Researcher: The target is a MarR family transcriptional regulator: MTVIEYIQENPDCSREDISLALGRSGVSISNELSRLLWNGLIVRTGEKNKMILYRVNNLPFGYNNPLSVMFNQLLKQVRKSDGD

The starting minibinder is: SMPRLSKRELIRGLRLLLRMYRRAIRAKMRFIRASGKESEEEKEAILKQHDKGIEAFRKLIEEVIEEIRAQ

Here is the predicted structure of the unmutated complex.
Amino acid sequence: MTVIEYIQENPDCSREDISLALGRSGVSISNELSRLLWNGLIVRTGEKNKMILYRVNNLPFGYNNPLSVMFNQLLKQVRKSDGD
Amino acid sequence: SMPRLSKRELIRGLRLLLRMYRRAIRAKMRFIRASGKESEEEKEAILKQHDKGIEAFRKLIEEVIEEIRAQ
């Protein structure tokens, strides 16, 4: 089982949760989390007792991504009521 | 702001958006394949997740297109 597969199955998990579940060192897990964050495949979703929580990015759009803006503009026209 | 589009224009725009997204993600996938930092197992898992993202967006686009056609 890989790190991203674990996060997919366990939303809002911490680095420690992953380290314990996969039997890998915290440093190894931190390095892989950094790569997954840089690729936009996971996001930080919160913090609990100073432990950062992660979730798979279900929509591959980051904040202010031009494709996300264009999609939302099209969607607004699809769902806009007539007459206002 | 965008001018009001016809149903045909909205569908074409959504399909173009999916094409642009897929191309961007496939470029990132090529970069990952060329990287020396990940094991082959890690690469395969990351590439699989990117494919899932493309499919998820395709399904979302198709749902909106069906919504348009139901109007």
């Amino acid at each position: 089982m890989t790190v991203i597969e674990y996060i997919q199955e366990n939303p809002d998990c911490s680095r420690e949760d992953i380290s314990l579940a996969l039997g890998r060192s915290g440093v190894s897990i931190s390095n892989e989390l950094s790569r997954l964050l840089w690729n936009g495949l996971i996001v930080r979703t919160g913090e609990k007792n100073k432990m950062i929580l992660y979730r798979v990015n279900n929509l591959p759009f980051g904040y202010n991504n031009p494709l996300s803006v264009m999609f939302n503009q099209l969607l607004k026209q699809v769902r806009k009521s007539d007459g206002d | 702001s965008m001018p009001r589009l016809s149903k045909r224009e909205l569908i074409r725009g959504l399909r173009l958006l999916l094409r642009m997204y897929r191309r961007a993600i496939r470029a990132k996938m090529r970069f990952i394949r060329a990287s020396g930092k990940e094991s082959e197992e890690e690469k395969e898992a990351i590439l699989k997740q990117h494919d899932k993202g493309i499919e998820a967006f395709r399904k979302l686009i198709e749902e909106v297109i069906e919504e348009i056609r139901a109007q």

Modeller: All structures and binding effects discussed here are computed, not measured.

Researcher: Round one mutates the binder's arginine 4 to glutamine. This loop residue only grazes the target's Gln77. What happens?

Modeller: Predicted binding is essentially unchanged, so the parent sequence stays. Gln4 also just brushes Gln77, suggesting that this side chain contributes little here.

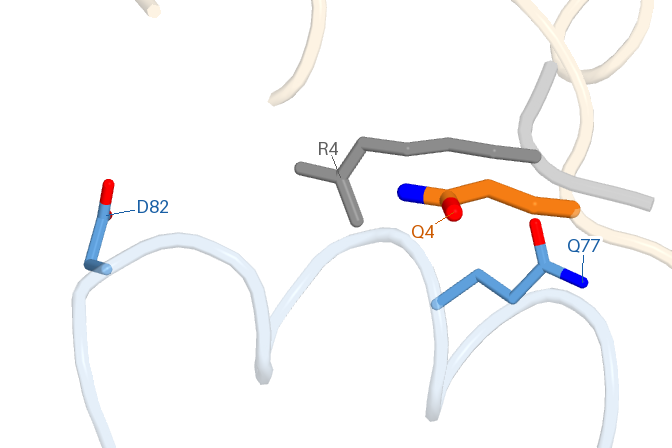
Arginine 4 to glutamine near the target's Gln77 and Asp82, with the old side chain gray, the new one orange and target residues blue. In every panel, a dashed line is a polar contact in that particular model; the description keeps to bonds found in a majority of the models.

Researcher: What about leucine 14 to phenylalanine? In the binder's first helix, Leu14 rests against the target's Phe71 and Leu74.

Modeller: There is no clear predicted gain or loss, and it is not kept. The ring additionally reaches the target's Leu75 and Val78, but the binder's Val64 loses contact with Phe71. It may simply redistribute the hydrophobic packing.

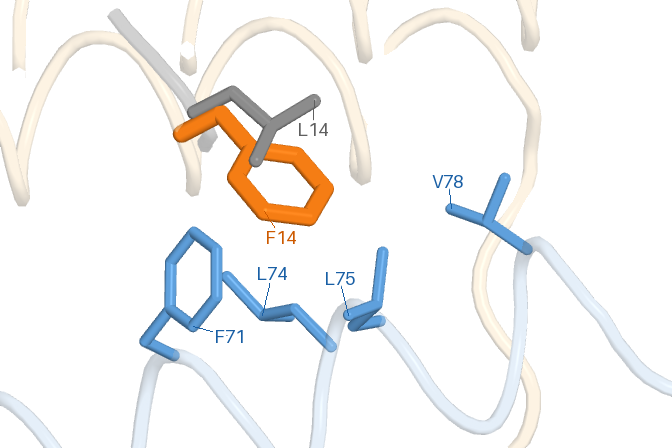
Leucine 14 to phenylalanine, with the target's Phe71, Leu74, Leu75 and Val78.

Researcher: The binder's terminal Gln71 hydrogen-bonds to the backbone of the target's Val78. How does glutamine 71 to phenylalanine fare?

Modeller: It is predicted to bind worse and is dropped. No reliable bound arrangement emerges, but a phenyl ring cannot supply that hydrogen bond, which may explain the loss.

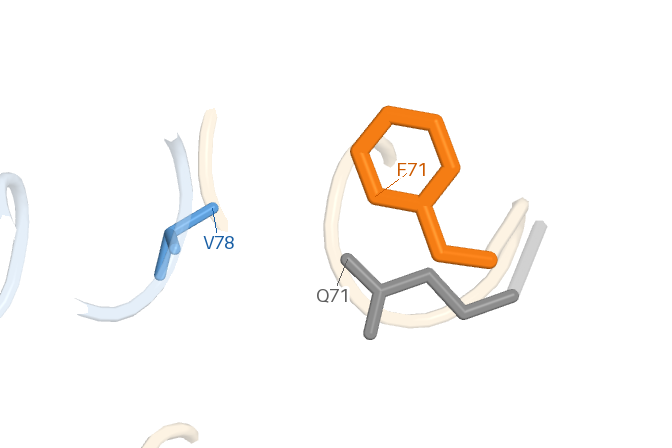
Glutamine 71 to phenylalanine beside the target's Val78.

Researcher: And leucine 60 to asparagine, in the binder's second helix? Leu60 lies against the target's Phe71.

Modeller: That is predicted to diminish binding, so leucine stays. The variant's placement is uncertain. A polar amide is probably a poor partner for an aromatic ring surrounded by hydrophobic side chains.

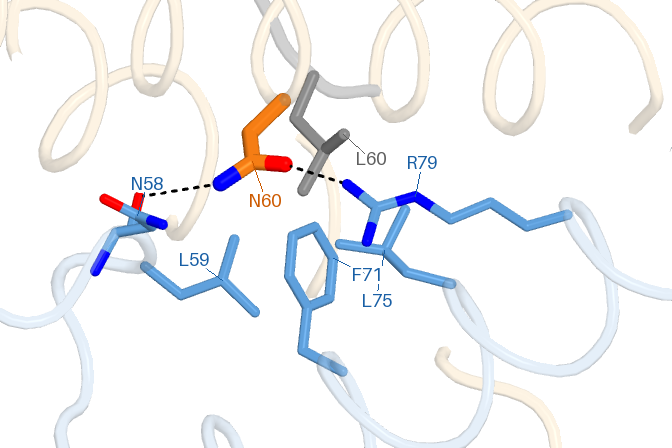
Leucine 60 to asparagine, with the target's Asn58, Leu59, Phe71, Leu75 and Arg79.

Researcher: Round five pairs arginine 23 to lysine with histidine 50 to leucine. Arg23 has no consistent target contact, while His50 touches the target's Leu41.

Modeller: The pair is predicted to bind about as well as the parent sequence, which stands. Lys23 still makes no lasting contact, and Leu50 keeps the packing on Leu41. Elsewhere, the binder's Tyr21 trades the target's Leu67 for Asn58 and Leu59, and the binder's Glu38 loses its salt bridge to the target's Arg35. These shifts may cancel out.

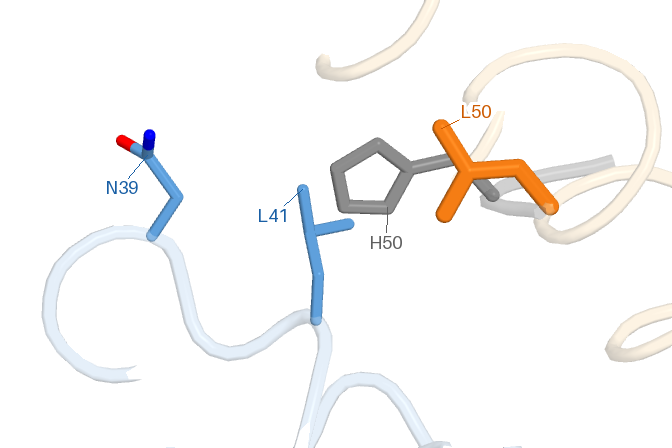
Histidine 50 to leucine, with the target's Asn39 and Leu41.

Researcher: What does alanine 24 to glutamate do? Ala24, in the binder's first helix, makes no regular contact with the target.

Modeller: It is predicted to boost binding and joins the parent sequence. Glu24 hydrogen-bonds to the target's Asn65, and the binder's His50 to the target's Asn39, although the Glu38 salt bridge disappears. The longer side chain may help by reaching a polar partner that alanine cannot.

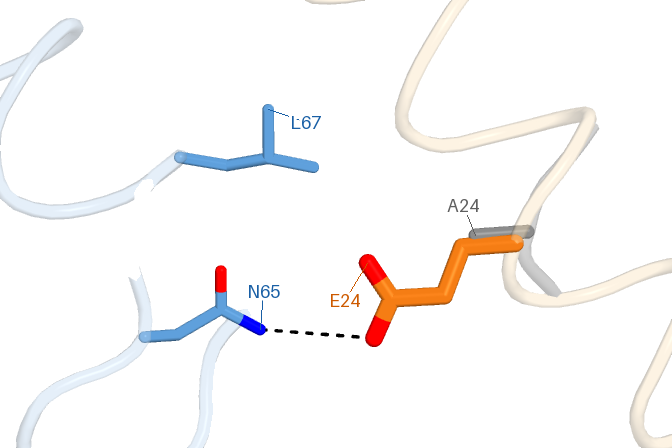
Alanine 24 to glutamate, with the target's Asn65 and Leu67.

Researcher: How about glutamine 71 to asparagine, again at the binder residue that hydrogen-bonds to the target's Val78 backbone?

Modeller: The predicted loss is large, with no dependable binding geometry, and glutamine is retained. Asparagine has the same amide but is one carbon shorter. Together with the phenylalanine result, this suggests that both hydrogen bonding and reach matter.

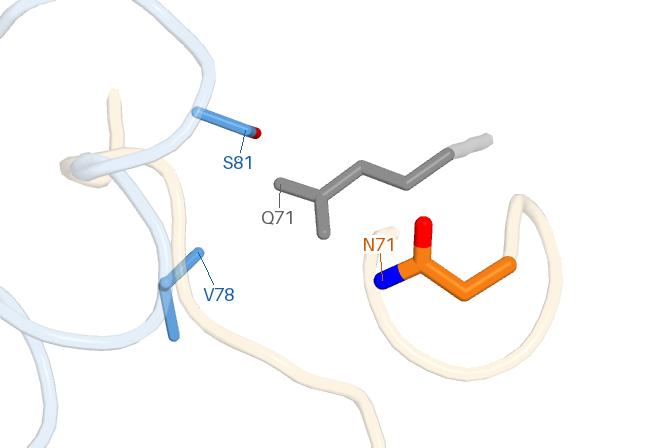
Glutamine 71 to asparagine, overlaid on the earlier design's pose, with the target's Val78 and Ser81.

Researcher: Round eight combines leucine 17 to valine and phenylalanine 31 to arginine, both in the first helix. Leu17 touches the target's Leu67, Met70, Phe71 and Leu74, and Phe31 leans on its Trp38.

Modeller: Predicted binding holds about level, and neither is adopted. The smaller Val17 reaches only Met70, and Arg31 finds no stable partner. The contacts don't explain why so much lost packing costs so little.

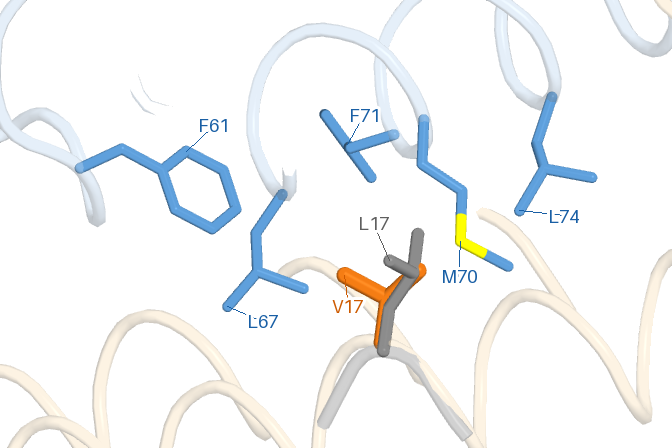
Leucine 17 to valine, with the target's Phe61, Leu67, Met70, Phe71 and Leu74.

Researcher: What of glutamate 42 to lysine? In the binder's second helix, Glu42 forms a salt bridge with the target's Arg35 but also sits near its negatively charged Glu32.

Modeller: This variant is predicted to bind far worse and is discarded. It cannot be placed with confidence. Reversing the charge presumably turns attraction to Arg35 into repulsion, outweighing any relief near Glu32.

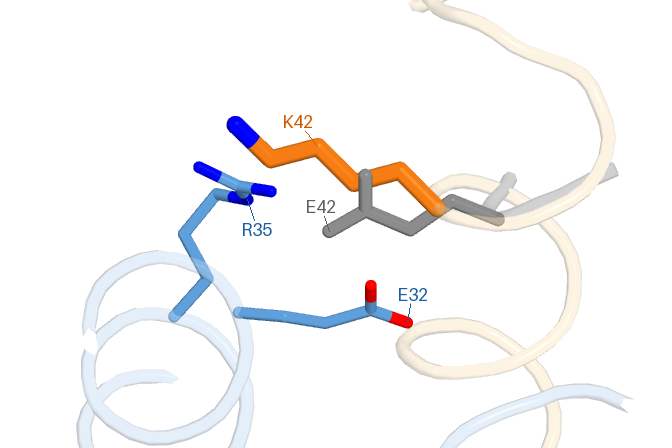
Glutamate 42 to lysine, overlaid on the earlier design's pose, with the target's Glu32 and Arg35.

Researcher: Round ten is arginine 4 to lysine. The binder's Arg4 now lies near the target's Lys80, another positive charge.

Modeller: It is predicted to diminish binding sharply, leaving no trustworthy pose, so arginine remains. The contacts offer no explanation: lysine preserves the charge, and glutamine was tolerated in the starting design.

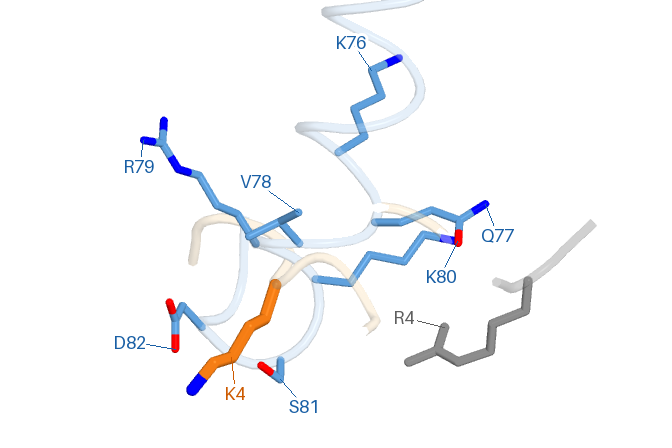
Arginine 4 to lysine, overlaid on the earlier design's pose, with target residues Lys76 through Asp82.

Researcher: And phenylalanine 31 to arginine together with isoleucine 32 to threonine? Phe31 contacts the target's Trp38, while Ile32 only skims its Asn39.

Modeller: Together they give a predicted gain, and both enter the parent sequence. Arg31 now lies against Trp38, and Thr32 hydrogen-bonds to Asn39. Arginine can stack its charged group on an aromatic ring, and a hydroxyl suits an amide, but this round cannot divide the credit.

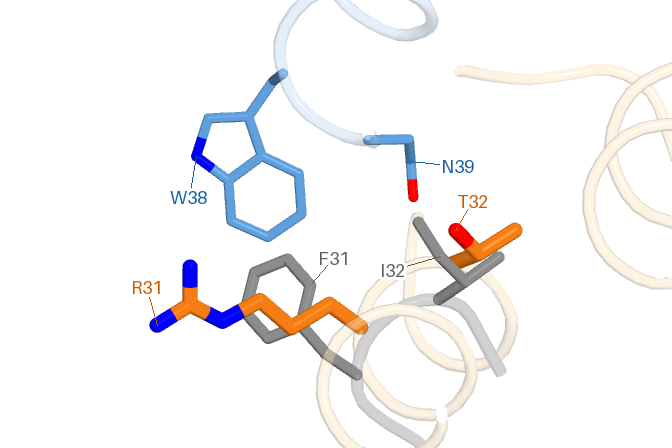
Phenylalanine 31 to arginine and isoleucine 32 to threonine, with the target's Trp38 and Asn39.

Researcher: In the binder's second helix, Ala45 sits against the target's Thr2. What follows from alanine 45 to isoleucine?

Modeller: A large predicted loss, so alanine is kept. No convincing complex forms in the prediction. The branched side chain is probably too bulky where the helix passes close to the target.

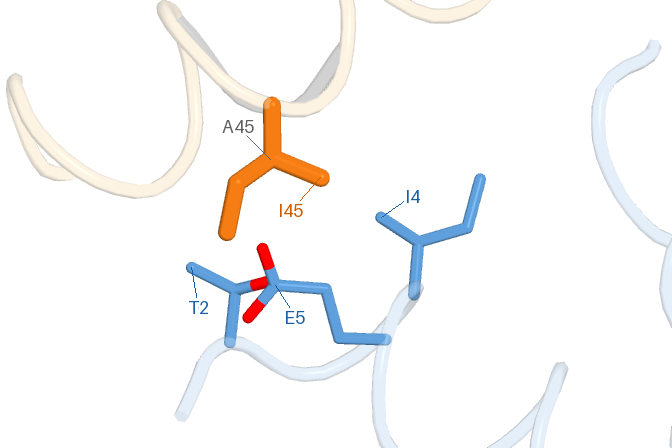
Alanine 45 to isoleucine, overlaid on the earlier design's pose, with the target's Thr2, Ile4 and Glu5.

Researcher: Round thirteen takes arginine 31 to phenylalanine, with Thr32 left in place. The binder's Arg31 rests on the target's Trp38.

Modeller: The reversion is predicted to bind much worse, with an unresolved pose, and Arg31 stays. Thr32 alone therefore does not deliver the earlier gain. Since phenylalanine was workable beside Ile32, the preference at 31 seems to depend on its neighbour.

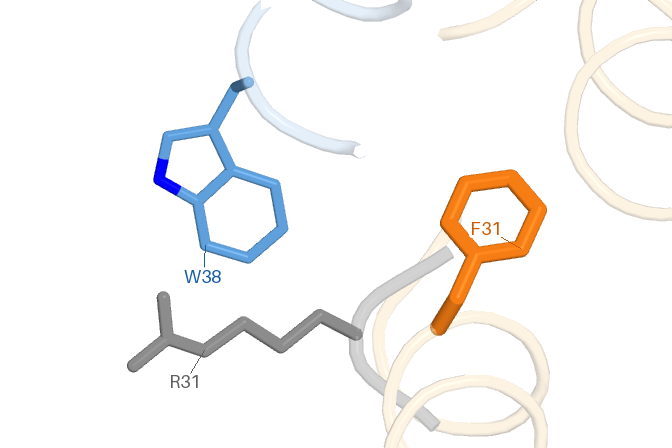
Arginine 31 to phenylalanine, overlaid on the earlier design's pose, with the target's Trp38.

Researcher: What about glutamate 67 to alanine? Late in the binder's second helix, Glu67 touches the target's Val78 and Arg79, forming a salt bridge with the latter.

Modeller: Binding is predicted to diminish, and the parent sequence is unchanged. Ala67 has no persistent target contact, probably because it lacks both the length and the negative charge to engage Arg79.

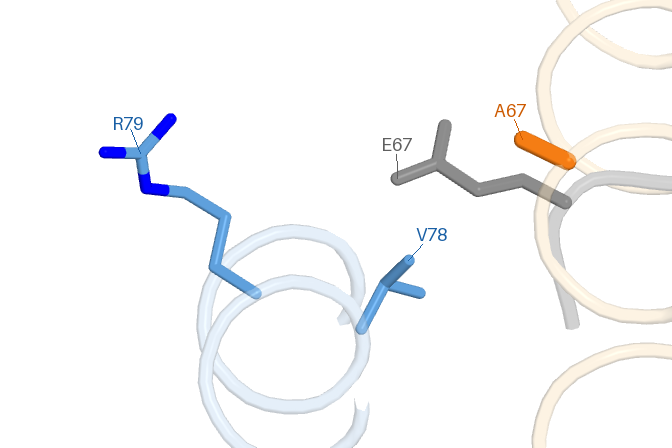
Glutamate 67 to alanine, with the target's Val78 and Arg79.

Researcher: And arginine 31 to isoleucine, at the binder's contact with the target's Trp38?

Modeller: That brings a steep predicted loss and is set aside. The binding mode is unclear, but with Thr32 present, neither hydrophobic replacement stands in for arginine. Its length or positive charge may be what suits Trp38.

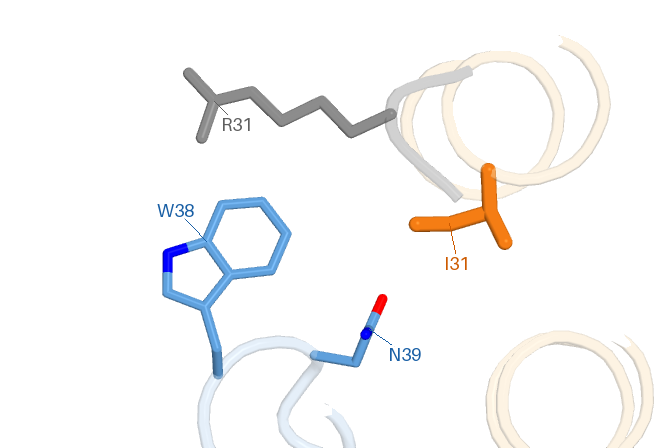
Arginine 31 to isoleucine, overlaid on the earlier design's pose, with the target's Trp38 and Asn39.

Researcher: Round sixteen is glutamate 24 to proline. In the current parent sequence, Glu24 only brushes the target's Tyr63, Asn65 and Leu67.

Modeller: It is predicted to boost binding substantially and is carried forward. Pro24 itself makes no consistent target contact. Elsewhere, the binder's Met2 regains contact with the target's Gln73 and the binder's Glu42 meets the target's Val3, while the binder's Lys28 loses a hydrogen bond to the target's Asn39 backbone. Proline often bends a helix and might improve the overall fit, but the contacts alone don't explain so large a gain.

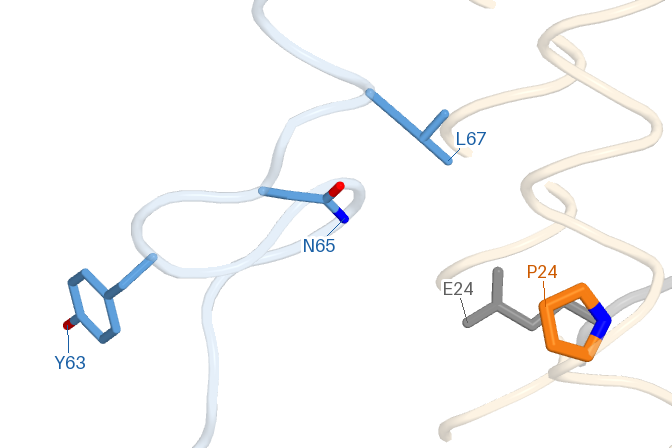
Glutamate 24 to proline, with the target's Tyr63, Asn65 and Leu67.

Researcher: Which design comes out best overall?

Modeller: The one carrying Pro24, Arg31 and Thr32. It has a confidently modelled interface and is predicted to bind far better than the start: SMPRLSKRELIRGLRLLLRMYRRPIRAKMRRTRASGKESEEEKEAILKQHDKGIEAFRKLIEEVIEEIRAQ

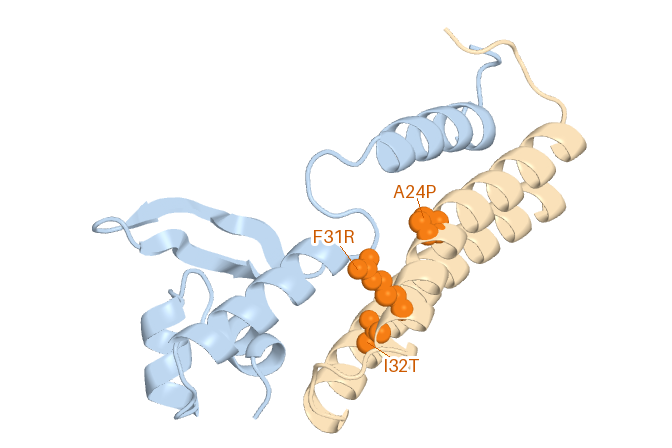
The whole final complex, with the target pale blue, the binder pale orange and the side chains that differ from the start as orange spheres.

Researcher: So what does this target want from a binder?

Modeller: The predictions favor hydrophobic side chains over the target's Leu67, Met70, Phe71, Leu74, Leu75 and Val78. The binder supplies Leu14, Leu17, Met20, Tyr21, Phe57, Leu60, Ile61, Val64 and Ile68. Size seems flexible at 14, and perhaps 17, but polar asparagine at 60 is disfavored. The binder's Ile46, Gln49 and His50 cover a second patch around the target's Leu41.

Around these patches, the predictions favor acidic binder residues at 42, facing the target's Arg24 and Arg35, and at 67, facing its Arg79. They also favor glutamine at 71 to reach the target's Val78 backbone, and a small residue at 45 against its Thr2. Arginine at 31 suits the target's Trp38 when paired with Thr32, and proline is preferred at 24, apparently for indirect reasons.

The binder changes they argue against are reversing the charge at 42, trimming 67 to alanine, adding bulk at 45, putting phenylalanine or isoleucine at 31 beside Thr32, and placing phenylalanine at 71. Even conservative swaps, to asparagine at 71 or lysine at 4, bring large predicted losses.